Sequence changes in a minibinder against a protein adenylyltransferase

The target is a protein adenylyltransferase, or possibly one domain of it: MRRKEEILSILSKQMPYLKERFSVNYIGLFGSYSRGDQKESSDIDILVEFNRPTFDNYMELIFYLEELFGKKIELVTKKSLNPEIAEYVLEDVIWCEA

The starting minibinder has 94 residues: LYYNFDAFPTGERDPKSGLSKIRVRVTEIDDPNDPENYISQRDFYVYAPDDSPKGLARAAMRVAVEELGDTNGADFRMEDDGNRVRFRQLRPIQ

The predicted pose of the binder on its target:
Amino acid sequence: MRRKEEILSILSKQMPYLKERFSVNYIGLFGSYSRGDQKESSDIDILVEFNRPTFDNYMELIFYLEELFGKKIELVTKKSLNPEIAEYVLEDVIWCEA
Amino acid sequence: LYYNFDAFPTGERDPKSGLSKIRVRVTEIDDPNDPENYISQRDFYVYAPDDSPKGLARAAMRVAVEELGDTNGADFRMEDDGNRVRFRQLRPIQ
């Protein structure tokens, strides 16, 4: 079971590719993995901002990250956040550094 | 107005191309809190290299782009329950 430091390190190494292939502007970890209370069954919760938020960029990024981590990815955009929980998500999020 | 795009495997393959036939159901919904009481449903059939979750997702995406255009992806969430792949609309496009 990976910890947040490993996940963020892997994402950081991928950033040039994520930016070029999927139009990623910012990407970050939130939820149980960011808090350190994840279980073996936990999905990896990823918050993303795209420069071009196309269906292809969204869908293909999910599949790429699922293959990279071998776990189910919950990929959420800022636009898709439920406004009632948005503040809590943004407080949890750890943004991957470029 | 809200849309769901659901891709289901049909179990059929085109013998000439070897591509898998996939059913994509488009559901038009006026109340996202009561999606079972939808306005309409339409089925589209598309072909993909396989009917794995990735193949289903690509089929659903192709129909969604044809119906709504490519730039609305951020308004959807992709869900996979093992039996179908859904692009679920989270907010009105307009």

The site centers on a target helix that exposes the hydrophobic side chains of F55, Y58, M59, I62 and F63, with acidic D56 and E60 alongside. Nearby lie the target's P53 loop, a strand from E74 to T77, and a stretch from K79 to P83. The binder meets this surface with its first helix, its fourth and fifth strands, and neighboring loops.

All structures and changes in binding described here are computed, not measured. Each design is compared with the parent sequence, meaning the best one so far, and mutations always refer to the binder.

The first design combines R58->L and D75->W. In the parent sequence, helix residue R58 lies against target M59 and forms a salt bridge with target E60, while loop residue D75 pairs with target K79. The design ranks worse and is set aside. It cannot be placed reliably on the target, so its contacts are unknown. Lost charge pairing may contribute, but the effects of the two mutations cannot be separated.

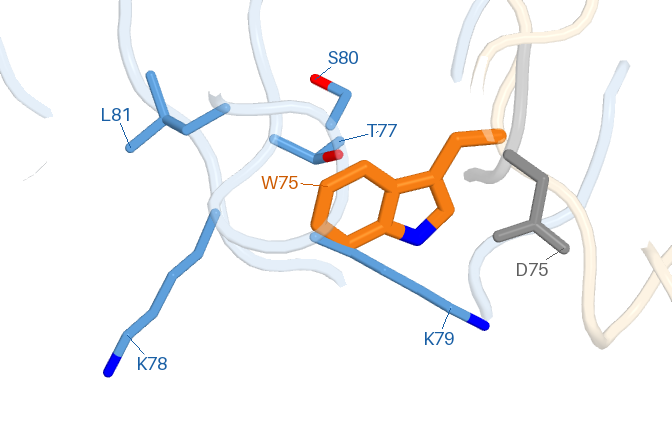
D75->W is laid onto the parent's pose near target T77, K78, K79, S80 and L81, with the old side chain gray, the new one orange and target residues blue. Each close-up shows one of several predicted models, with close polar atoms joined by dashes; only those that persist from model to model count as bonds in the text.

Next, K54->R changes a helix lysine that rests against target F63. Predicted binding is essentially unchanged, and the parent sequence keeps its lysine. Arginine touches the same ring, which suggests that either long, positively charged side chain can supply this contact.

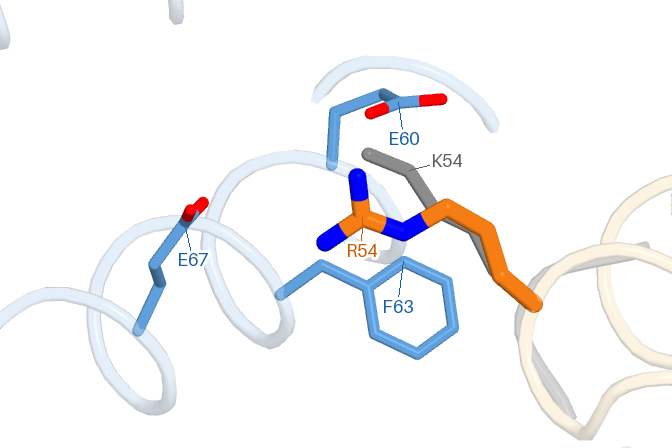
K54->R is shown with target E60, F63 and E67.

D75->Y replaces the loop aspartate that lies against target K79 and pairs with its charge. This design is predicted to bind far more tightly and becomes the parent sequence. Tyrosine gives up the salt bridge but stays against K79, where its ring may cover the hydrocarbon part of the lysine. Binder A74 gains contact with target K79 and trades its backbone hydrogen bond with target P53 for one with target S80. Binder R91 also gains contact with S80, while losing its hydrogen bond to the K79 backbone. The aspartate's salt bridge is evidently dispensable, so the first design more likely suffered from losing binder R58 or from the greater bulk of tryptophan.

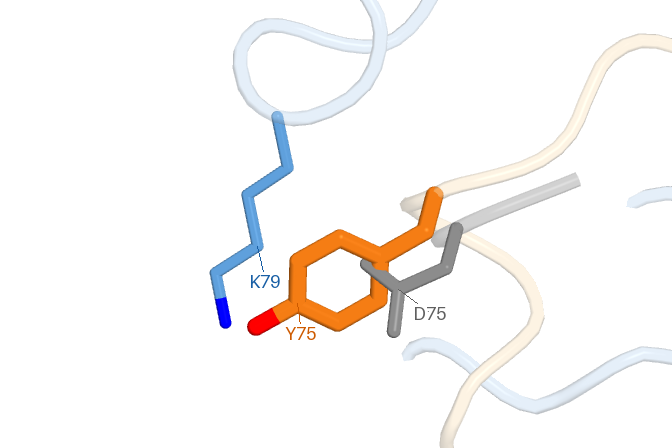
D75->Y is shown with target K79.

On the fourth strand, R77->V replaces an arginine that forms a salt bridge with target E74. The design ranks worse, so arginine stays. Valine only grazes target Y58 and L75, and is probably too short to offer enough packing in exchange for the charge pair.

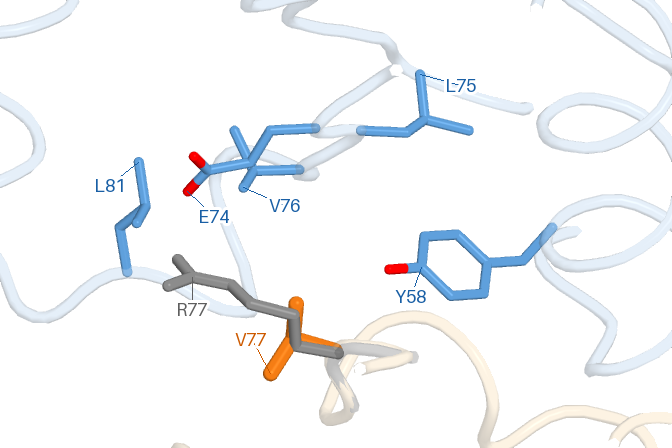
R77->V is shown with target Y58, E74, L75, V76 and L81.

G73->A adds a methyl group to a loop residue whose backbone hydrogen-bonds to that of target P53. The prediction is for tighter binding, and the mutation joins Y75 in the parent sequence. Alanine keeps the hydrogen bond and now touches target T54, F55 and Y58, while binder R77 gains contact with target V76. The methyl group probably fills a small space at the start of the target helix, and alanine may also make the loop less flexible.

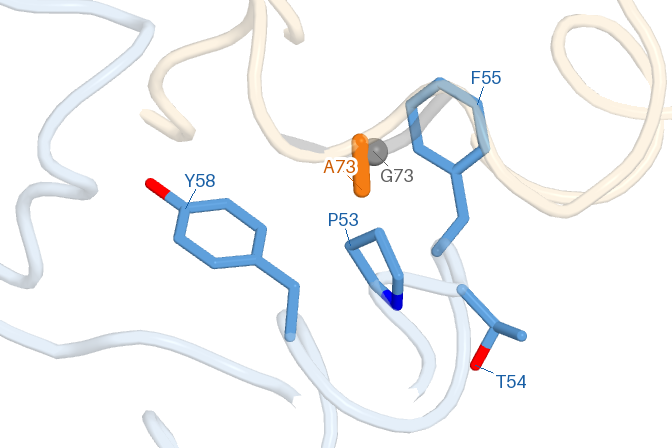
G73->A is shown with target P53, T54, F55 and Y58.

In the binder helix, A64->F puts an aromatic ring in place of an alanine that touches target F55. It ranks far worse and is not kept. Phenylalanine still meets F55, but binder V65 loses its contact with that residue, binder D70 loses its backbone hydrogen bond to it, and binder A73 leaves target Y58. New contacts from binder R77 and R91 to target S80 and K79, respectively, do not compensate. The ring seems to pry apart a region that already fits closely.

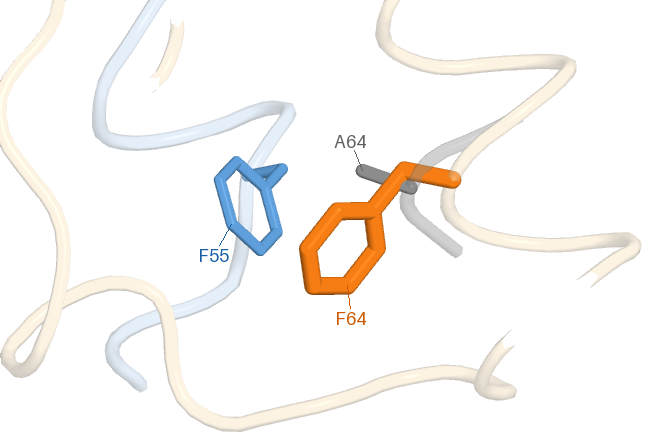
A64->F is shown with target F55.

A73->I enlarges the loop alanine that touches target T54, F55 and Y58 and hydrogen-bonds to the target P53 backbone. The design is predicted to bind far more weakly, and alanine remains. Isoleucine reaches all of those residues, but the backbone hydrogen bond disappears. Binder A74 also loses its packing against target P53 and T77, and binder M78 leaves target M59. Taken together, glycine, alanine and isoleucine suggest a space with room for a methyl group and little more.

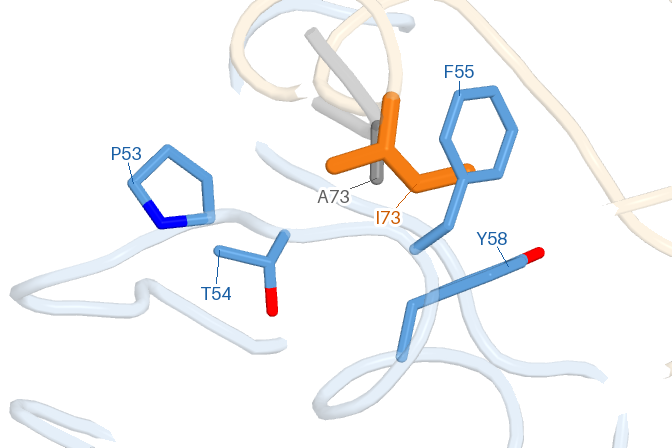
A73->I is shown with target P53, T54, F55 and Y58.

A57->T alters a helix alanine that sits against target M59 and F63. This ranks far worse than the parent sequence and is dropped. Threonine keeps those partners, but binder M78 loses contact with both, and binder F87 loses target M59. A branched, partly polar side chain probably fits this hydrophobic spot poorly and holds its neighbors away from the target.

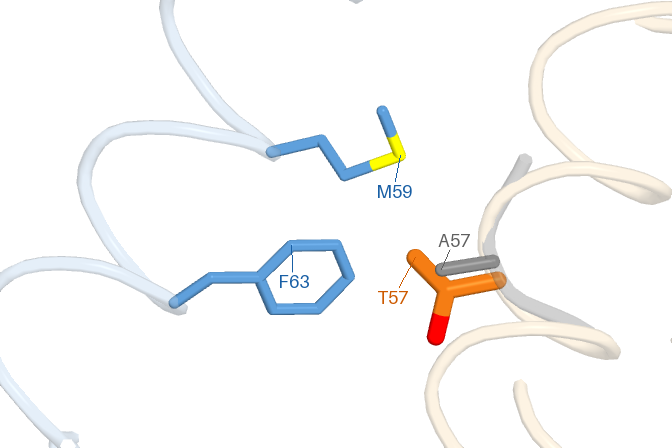
A57->T is shown with target M59 and F63.

F76->I exchanges a fourth-strand ring that lies against target F55 for a branched aliphatic group. Predicted binding is far weaker, so phenylalanine is retained. No dependable arrangement of the complex emerges, leaving no contacts to explain the result. Since isoleucine is also hydrophobic, the ring's size or shape may be what matters, either to the interface or to the binder's own fold.

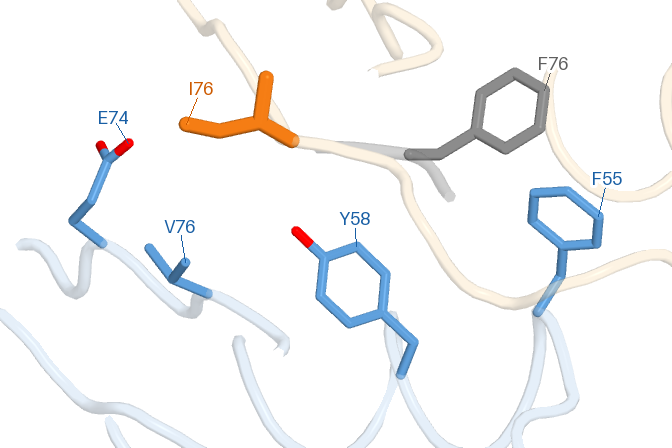
F76->I is laid onto the parent's pose near target F55, Y58, E74 and V76.

On the fifth strand, F87->V changes a residue that spans target F55, Y58 and M59. The design ranks far worse and is discarded. Valine makes only glancing contact with F55, and binder D70 loses its backbone hydrogen bond to that residue. The shorter side chain likely leaves a gap over the hydrophobic center of the site.

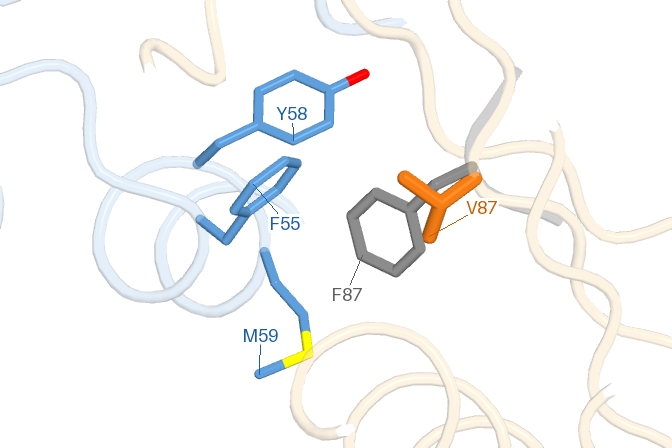
F87->V is shown with target F55, Y58 and M59.

Another design pairs M61->D with A74->Y. Helix residue M61 covers target F55, D56 and M59. Loop residue A74 touches target P53, T77 and K79, and its backbone hydrogen-bonds to target T77 and S80. The pair is predicted to bind far more weakly, and neither mutation is kept. The position of this binder on the target is uncertain. Aspartate would bring a negative charge to a hydrophobic patch beside target D56, and tyrosine could crowd the loop, but either or both may be responsible.

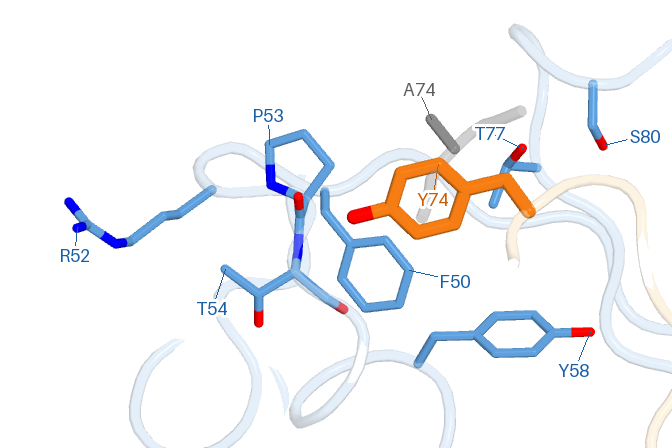
A74->Y is shown with target F50, R52, P53, T54, Y58, T77 and S80.

D70->W replaces a loop aspartate whose backbone hydrogen-bonds to that of target F55. The result ranks worse, leaving the parent sequence unchanged. Tryptophan only brushes F55, and the hydrogen bond is gone. Binder A57, V65 and A73 also lose contact with target M59, F55 and T54, respectively. Although the original bond uses backbone atoms, the side chain probably influences whether the loop can take the shape needed to form it.

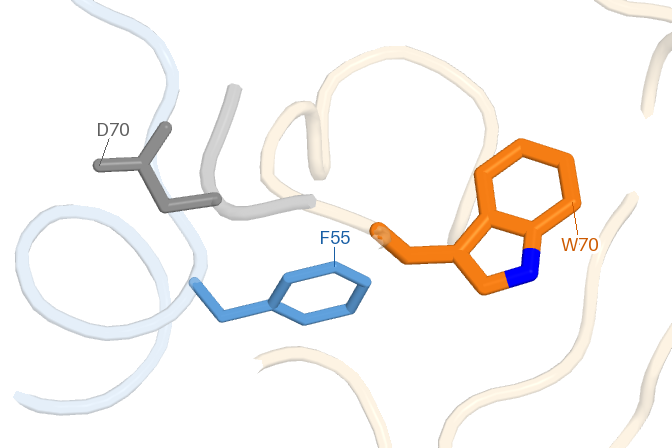
D70->W is shown near target F55, with the parent binder laid onto the new pose.

One position earlier, G69->L gives a side chain to a glycine that scarcely reaches target F55. Weaker binding is predicted, and glycine stays. Leucine finds no lasting contact with the target. The backbone hydrogen bond with target F55 passes from binder D70 to binder T71, and binder L68 and T71 gain packing while binder A73 and A74 lose some. Glycine allows backbone angles that leucine disfavors, so the mutation may act by reshaping the loop.

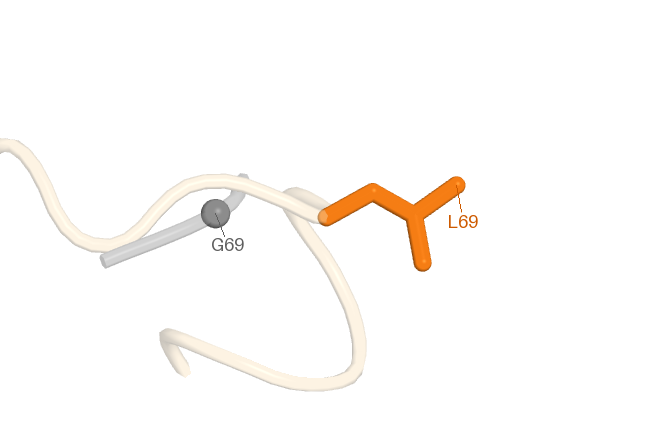
G69->L is shown, with no target residue close enough to be drawn.

Near the binder's C terminus, R91->I changes a loop arginine that lies along target S80, L81 and P83. The design ranks far worse and is not carried forward. Isoleucine touches target K79 instead, and the backbone hydrogen bond between binder A74 and target S80 is lost. Arginine has no salt bridge to the target here, so its value may lie in its reach along this edge.

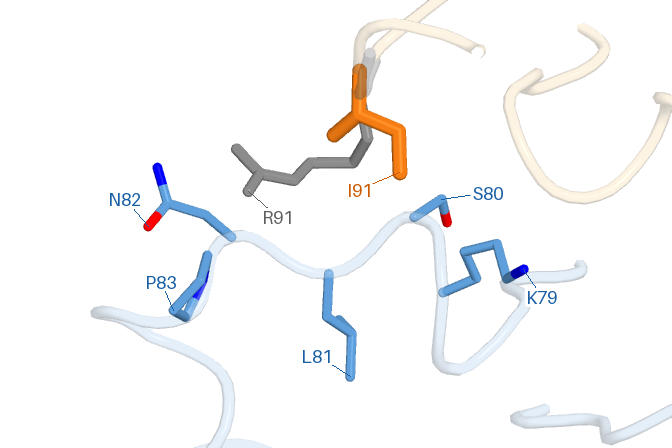
R91->I is shown with target K79, S80, L81, N82 and P83.

M78->L and V85->L come together. On the fourth strand, M78 touches target Y58, M59, I62 and F63 and makes a backbone hydrogen bond to Y58, whereas V85, on the fifth, has no persistent target contact. The design ranks about the same, so the parent sequence stands. Binder L78 keeps the hydrogen bond and the packing with Y58 and I62, but not with M59 or F63. Binder L85 stays out of the interface, and binder R91 loses target P83. Leucine appears to be tolerated at position 78, though the two mutations could be offsetting each other.

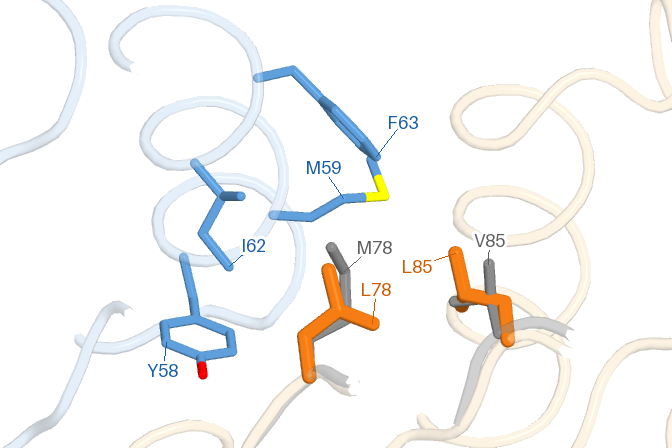
M78->L and V85->L are shown with target Y58, M59, I62 and F63.

K54->R is then combined with M78->L. In the parent sequence, K54 rests against target F63, and M78 meets target Y58, M59, I62 and F63. This design is predicted to bind more tightly, and both mutations are kept. Binder R54 retains F63 and now forms a salt bridge with target E60. Binder L78 touches Y58, I62 and F63 and keeps its backbone hydrogen bond. Elsewhere, binder D80 loses a backbone hydrogen bond to target K72, and binder R91 loses target P83. Both mutated residues border F63, so they may fit better together than apart. However, K54->R was tested alone only in an earlier parent sequence, and M78->L never alone, so neither can be given the credit.

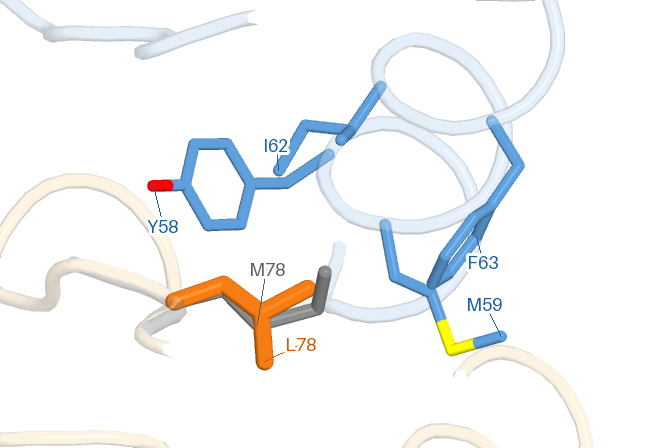
M78->L is shown with target Y58, M59, I62 and F63.

This last design is the best overall and ranks far better than the start. It carries K54->R, G73->A, D75->Y and M78->L: LYYNFDAFPTGERDPKSGLSKIRVRVTEIDDPNDPENYISQRDFYVYAPDDSPRGLARAAMRVAVEELGDTNAAYFRLEDDGNRVRFRQLRPIQ

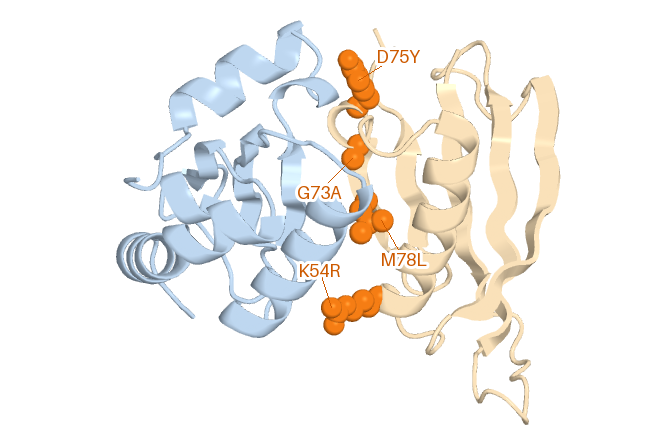
The whole final complex is shown with the target pale blue, the binder pale orange and the side chains that differ from the start as orange spheres.

Against this target, the predictions favor a closely fitted hydrophobic surface over target F55, Y58, M59, I62 and F63. In the binder, that means aromatic rings at 76 and 87, leucine or methionine at 78, and small alanines at 57, 64 and 73. Binder M61 and A74 are also worth retaining, although they were only changed together. Binder G69 and D70 appear to support the loop shape that lets the two backbones hydrogen-bond.

Around that center, the predictions favor binder Y75 against target K79, binder R77 paired with target E74, and the long binder R91 beside target S80 and L81. Arginines at binder 54 and 58 complement target E60, with the gain from R54 seen only alongside L78. The changes to avoid are enlarging the closely packed alanines, trading the central rings for smaller branched side chains, putting bulky residues at 69 or 70, and replacing the rim arginines with short hydrophobic ones.